The starting design was a 63-residue minibinder modelled against a bacterial cupin type-2 domain-containing protein.

Target: MHKEAAMRRPLNFRPVGIPLGMIGTQVLSAQQTPLKVALLLQTDVVGMEGKEVVVQFSELAPRATSGKHSHPGHEVAYVLEGSGTRDIEGMPPVTARAGDVFYIPSRKVHETKNASTTDPLKLLVFRIHEKGQPITVRIEDLYFWK

Starting binder: QLLFFLLGMDSPELIEFFKSFAEAFESLGPDRRKELLQRMARLLQNPASLEEFEKLVKYYKDS

A model of the two together, with the target as the first chain:
Amino acid sequence: MHKEAAMRRPLNFRPVGIPLGMIGTQVLSAQQTPLKVALLLQTDVVGMEGKEVVVQFSELAPRATSGKHSHPGHEVAYVLEGSGTRDIEGMPPVTARAGDVFYIPSRKVHETKNASTTDPLKLLVFRIHEKGQPITVRIEDLYFWK
Amino acid sequence: QLLFFLLGMDSPELIEFFKSFAEAFESLGPDRRKELLQRMARLLQNPASLEEFEKLVKYYKDS
């Protein structure tokens, strides 16, 4: 019985919120999920009452965008694989590649786009943000480029 | 103190530190990544100095 043995104590780790309306059907079609997120760490920090640190993987599929959104906290993102364009409100867009780091100030509206037709954009994300609020405040939904 | 460092969230020093953390994380297999994250969690949950946090990252980066 290995149900959730893999969750032995992943500190409430779970693959976040890609709604899987898919049944385990082996199909010809590829997955059409624009964004996959895996929560790696979420913890209080001694002396920072009301805040928490989050570390997560994020993967944008080829031709996907995160849509415009913001977080109630500062974010630093490292590009593990692929390349993408970061657009932070009030700033010109910037392209980032593997090895590059983004900083996104708390509550700044931003989006990330993956223009590749074949390669995912993979990010390691570090965030310090307010507890008790939505981690993401969306202005636009996730979408694929047409 | 680690706390004060984290409170300076927009600093070049925090960005450089996270880059070092990410480089270490990228170089590790799944078991070692989990170990690094668990040790990071313990440092965040207890009084710790920035030096202790930097040593943790360096240990995994050098391995």
């Amino acid at each position: 019985m290995h149900k959730e043995a893999a969750m032995r104590r992943p500190l409430n780790f779970r693959p976040v919120g890609i709604p899987l309306g898919m049944i385990g059907t082996q199909v010809l079609s590829a997955q059409q999920t624009p964004l996959k997120v895996a929560l790696l760490l979420q913890t209080d920090v001694v002396g920072m009452e009301g805040k928490e640190v989050v570390v997560q993987f994020s993967e944008l599929a080829p031709r996907a965008t995160s849509g415009k959104h913001s977080h109630p906290g500062h974010e630093v993102a490292y590009v593990l694989e692929g390349s993408g364009t970061r657009d932070i409100e009030g700033m010109p867009p910037v392209t980032a590649r593997a090895g590059d780091v983004f900083y996104i100030p708390s509550r700044k509206v931003h989006e990330t786009k993956n223009a590749s037709t074949t390669d995912p954009l993979k990010l390691l994300v570090f965030r310090i943000h307010e507890k008790g609020q939505p981690i993401t405040v969306r202005i636009e939904d996730l979408y694929f480029w047409k | 103190q680690l706390l004060f460092f984290l409170l300076g969230m927009d600093s070049p020093e925090l960005i450089e530190f996270f880059k070092s953390f990410a480089e270490a994380f990228e170089s590790l297999g799944p078991d070692r990544r989990k170990e690094l994250l668990q040790r990071m969690a313990r440092l965040l949950q207890n009084p710790a100095s920035l030096e202790e946090f930097e040593k943790l990252v360096k240990y995994y980066k050098d391995s």

The binder's first helix lay across the target's strands, with F18 and F25 on hydrophobic side chains and E26 hydrogen-bonded to target Y78. Its second helix reached the stretch around target T43, and its N-terminal loop touched target M48. All structures and binding effects here were computed rather than measured, so they may be mistaken.

## Mutant 1

We begin with F to L at position 25, in the first helix, where the ring rested on target L40, F57 and L124. This mutant was predicted to bind far worse, and no reliable pose emerged. Leucine is hydrophobic too, but perhaps too small to span that patch.

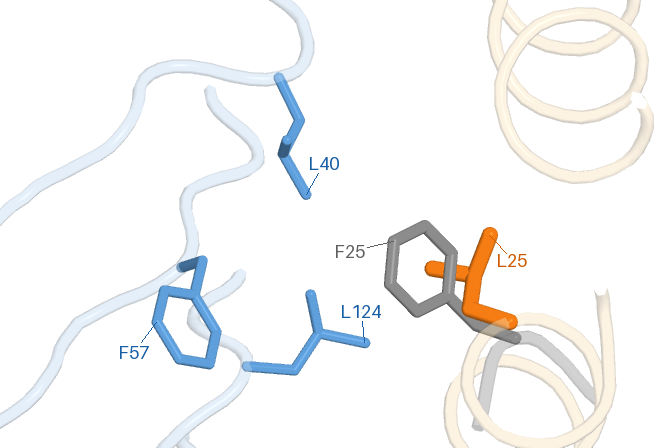
F to L at position 25 near target L40, F57 and L124, with the old side chain gray, the new one orange and target residues blue. Each close-up shows one of several predicted models, with close polar atoms joined by dashes; some don't hold up in repeat predictions, and the text doesn't count them.

## Mutant 2

Next came F to S at position 4, a loop residue with no lasting hold on the target. It was predicted to bind better and became the running best. Serine made no steady contact either, so the contacts left the gain unexplained.

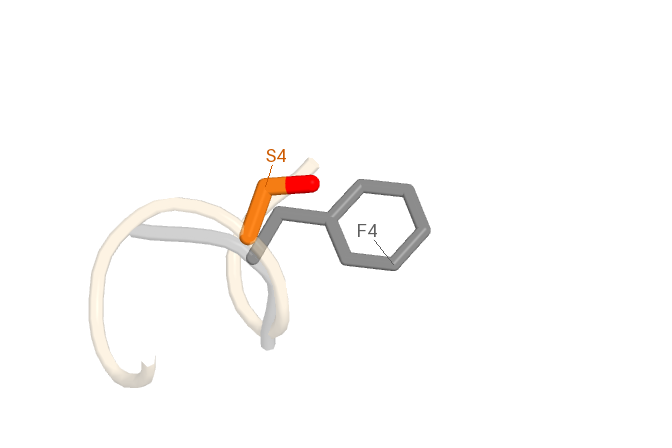
F to S at position 4, with no target residue close enough to draw.

## Mutant 3

The second helix took two changes, L to F at position 37 and Q to A at position 45. The leucine had touched target L40, and the glutamine had hydrogen-bonded to target T43. Predicted binding was far worse, with no dependable pose. Crowding by the ring or loss of the hydrogen bond could have been responsible.

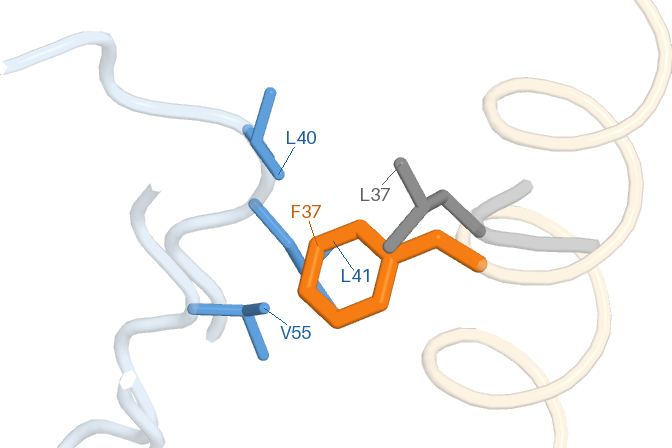
L to F at position 37, overlaid on the earlier pose near target L40, L41 and V55.

## Mutant 4

S to E at position 11 replaced a first-helix residue that lacked steady target contact. The mutant was predicted to bind far worse and could not be placed with confidence. No lost side-chain contact accounted for that.

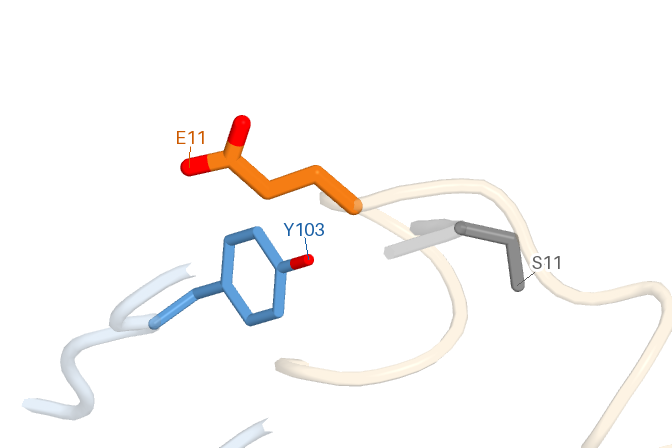
S to E at position 11, overlaid on the earlier pose near target Y103.

## Mutant 5

Here L to N at position 3 accompanied A to L at position 22. The loop leucine had touched target G47 and M48, while the helix alanine sat against target Y78. Together they were predicted to bind far worse, leaving the pose uncertain. A hydrophobic contact may have been lost, or leucine may have been too bulky beside Y78.

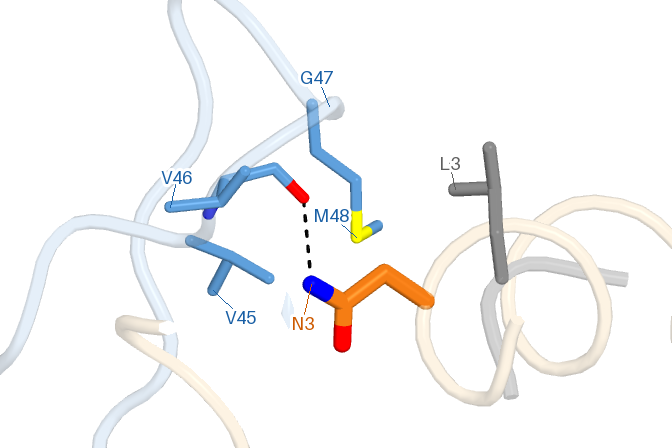
L to N at position 3 near target V45, V46, G47 and M48.

## Mutant 6

This mutant combined F to Y at position 25 with L to F at position 44. F25 had rested on target L40 and L124. L44, in the second helix, had touched target T43, V45 and V53 and shared a backbone hydrogen bond with V46.

The pair was predicted to bind better, and both changes entered the running best. Y25 and F44 kept those contacts, and F44 also reached target L41 and F126, which binder M40 stopped touching. The larger ring may have filled that hydrophobic site more fully, though neither change was tested alone.

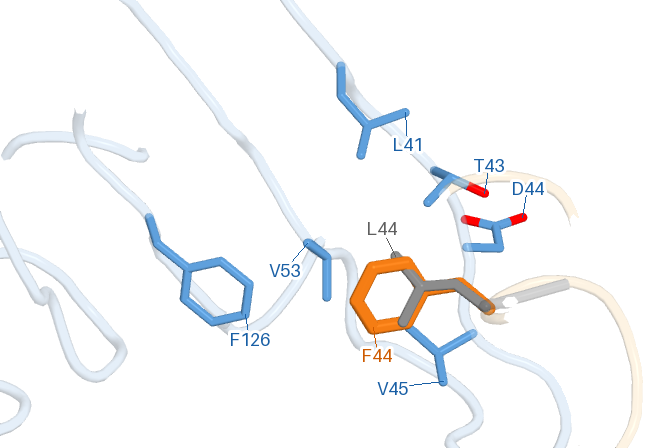
L to F at position 44 among target L41, T43, D44, V45, V53 and F126.

## Mutant 7

Back in the N-terminal loop, L to K at position 2 altered a residue with no stable target contact. Predicted binding was better, so the lysine joined the running best. It found no steady partner, but binder P47 gained target V46 while binder L3 left G47. Any benefit was presumably indirect.

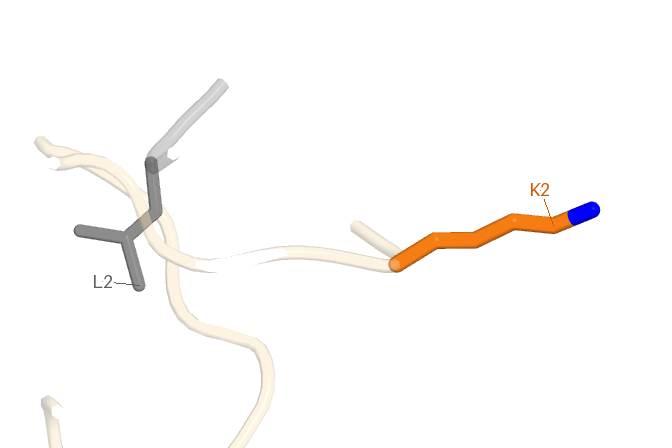
L to K at position 2, with the old binder overlaid on the new pose and no target residue near enough to draw.

## Mutant 8

F to Y at position 18 added a hydroxyl to a ring nestled among target V55, V76, L124, V125 and F126. This was predicted to bind worse. Tyrosine hydrogen-bonded to the L124 backbone but lost V55 and V125, and binder S4's backbone bond to target V46 disappeared. The new bond apparently did not repay the poorer fit.

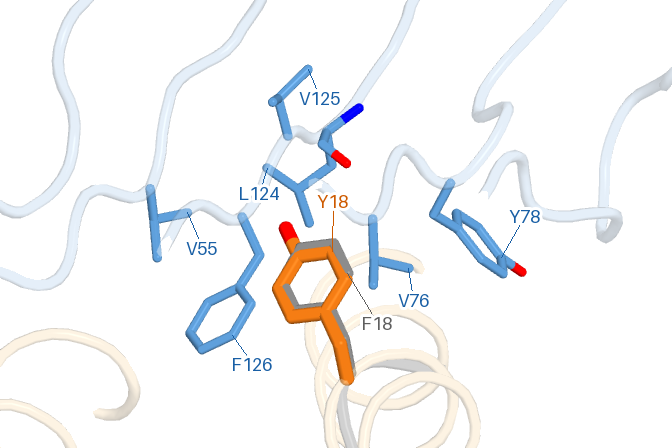
F to Y at position 18 among target V55, V76, Y78, L124, V125 and F126.

## Mutant 9

S to E at position 11 returned, with P to G at position 47. By now the serine touched target Y103, and the loop proline touched target V46. The mutant was predicted to bind about as well as the running best, which stayed in place. Glutamate kept Y103, glycine only grazed V46, and binder L6 gained target M48 and I128. Glutamate's effect thus seemed to depend on the surrounding sequence.

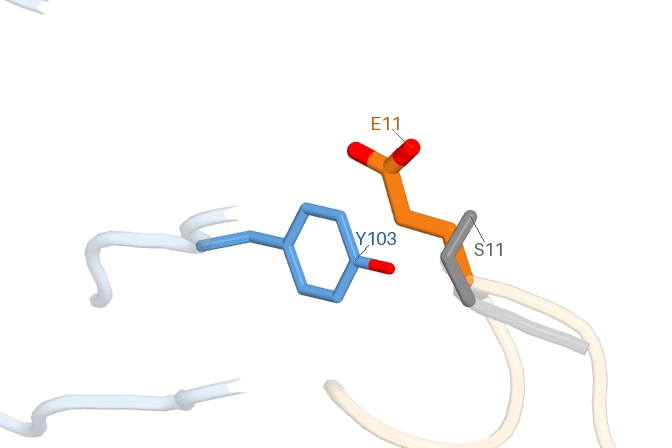
S to E at position 11 beside target Y103.

## Mutant 10

F to W at position 18 put a larger ring into the hydrophobic site around target V76 and L124. The prediction was for worse binding. Tryptophan retained V76 and F126 but lost V55, L124 and V125. Like tyrosine, it probably fitted less neatly than phenylalanine.

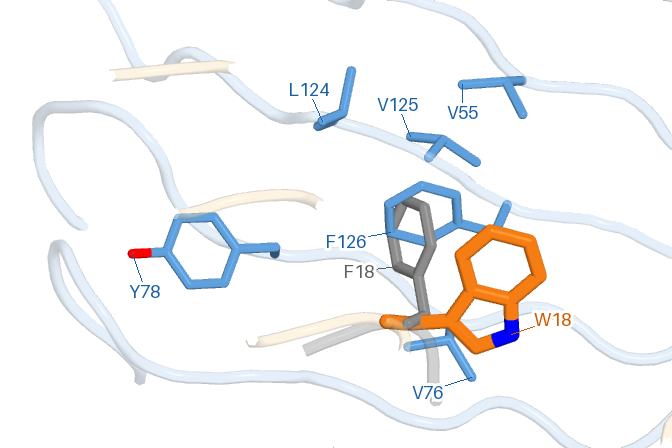
F to W at position 18 among target V55, V76, Y78, L124, V125 and F126.

## Mutant 11

With S to W at position 11, a bulky ring replaced the small residue against target Y103. It was predicted to bind worse. Tryptophan kept Y103 and added target H74, but binder F17 lost target F126 and binder E26 no longer lay against Y78. The added bulk may have shifted the helix.

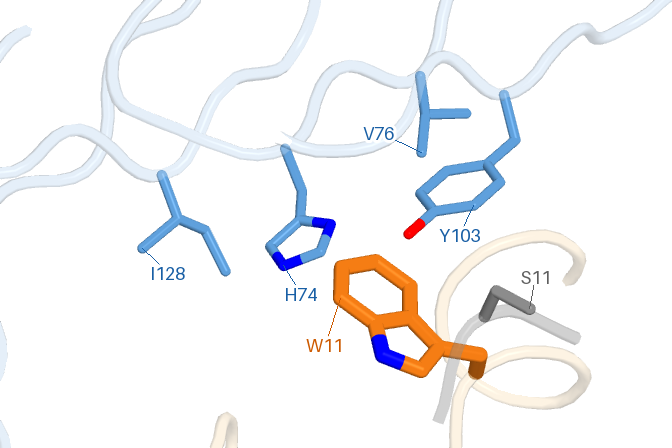
S to W at position 11 near target H74, V76, Y103 and I128.

## Mutant 12

K to N at position 19 shortened a first-helix side chain lying along target Y78 and V101. Binding was predicted to be far worse. Asparagine scarcely reached either residue, suggesting that lysine's long hydrocarbon stem had supplied useful packing.

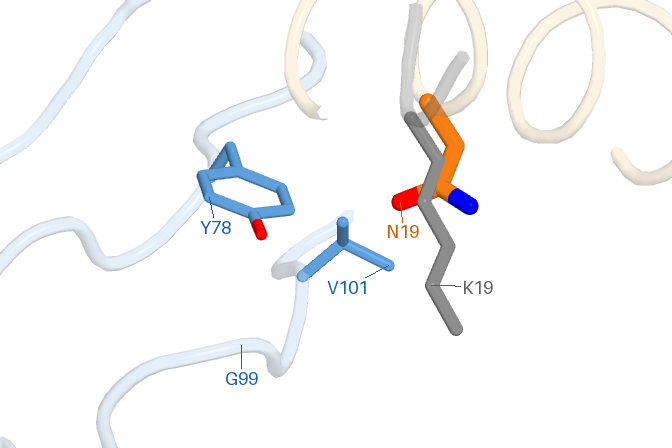
K to N at position 19 near target Y78, G99 and V101.

## Mutant 13

L to D at position 7 came with A to K at position 22. The loop leucine had only brushed target M48, and the alanine met target Y78. This combination was predicted to bind far worse and gave no trustworthy pose. Lysine may have lacked room, although the aspartate could also have contributed.

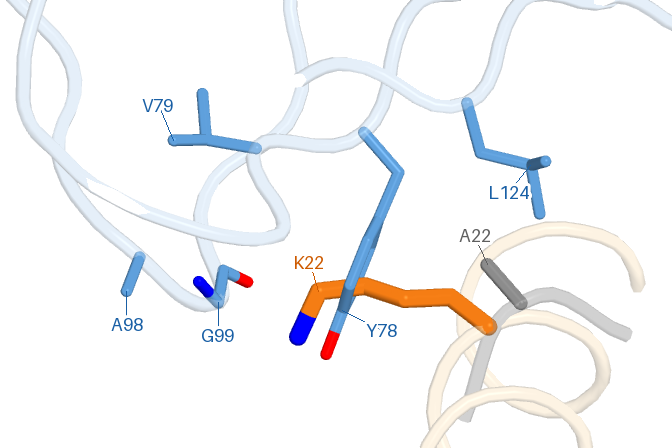
A to K at position 22, overlaid on the earlier pose near target Y78, V79 and L124.

## Mutant 14

S to E at position 11, against target Y103, was now paired with D to N at position 62, a third-helix residue without steady target contact. The mutant was predicted to bind far worse, its pose unresolved. The contacts did not explain why this pairing differed from mutant 9.

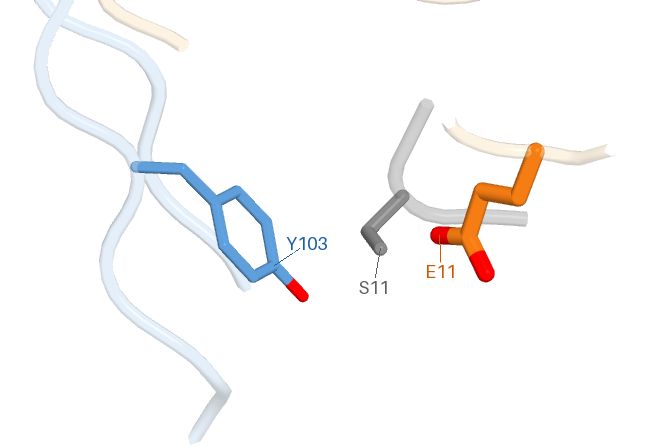
S to E at position 11, overlaid on the earlier pose beside target Y103.

## Mutant 15

E to F at position 23 swapped another first-helix neighbor of target Y78. Far worse binding was predicted. The new ring hardly met Y78, and binder K19 lost its contact there too. Flexible glutamate may have suited the tyrosine's surroundings better than a rigid ring.

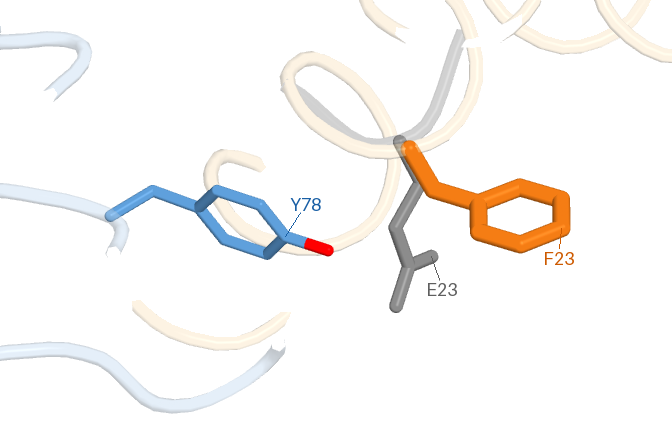
E to F at position 23 near target Y78.

## Mutant 16

A to Y at position 22 enlarged the residue facing target Y78, with no accompanying change. It was predicted to bind far worse, and no convincing pose was found. Alongside the leucine and lysine mutants, this suggested room for only a small side chain.

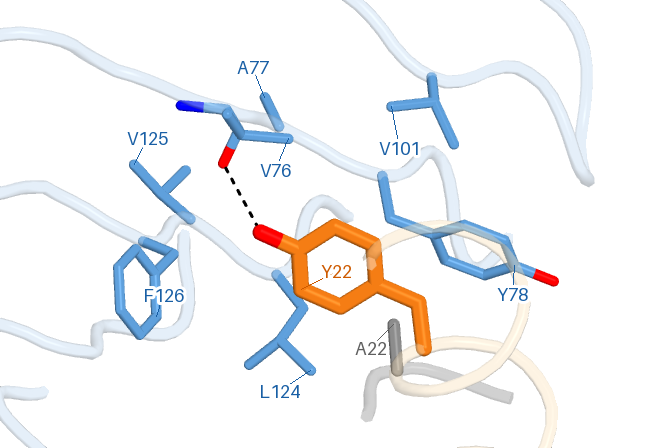
A to Y at position 22 near target V76, Y78, V101, L124 and F126.

## The design and its target

The overall best was mutant 7, carrying K2, S4, Y25 and F44. It had a confidently modelled interface and was predicted to bind far better than the start.

Final binder: QKLSFLLGMDSPELIEFFKSFAEAYESLGPDRRKELLQRMARLFQNPASLEEFEKLVKYYKDS

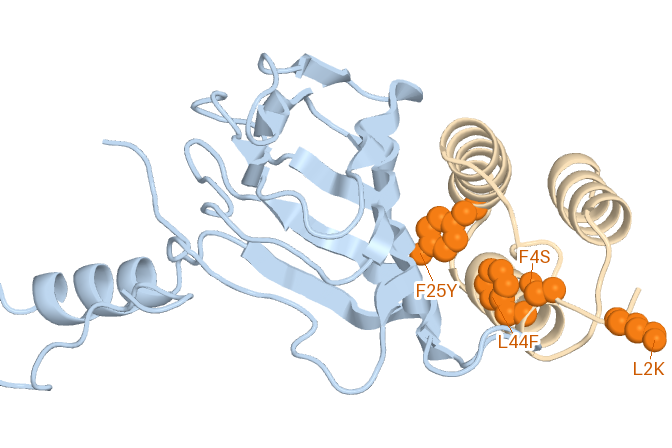
The final complex, with the target pale blue, the binder pale orange and side chains differing from the start as orange spheres.

So what did this target want? The predictions favored well-fitted aromatic rings on its hydrophobic strands: phenylalanine at binder position 18 near target V76 and F126, an aromatic at 25 over L40 and L124, and possibly phenylalanine at 44 against L41 and V53. Around target Y78, they favored the binder's long K19, small A22 and flexible E23, with E26 supplying a hydrogen bond. Binder L37 and Q45 also seemed worth keeping, though they were only changed together.

At binder positions 2 and 4, polar side chains were preferred to hydrophobic ones that made no steady contact, and serine was the safest choice at 11. The predictions argued against larger rings at 18, a shorter side chain at 19, bulk at 22, phenylalanine at 23 and leucine at 25.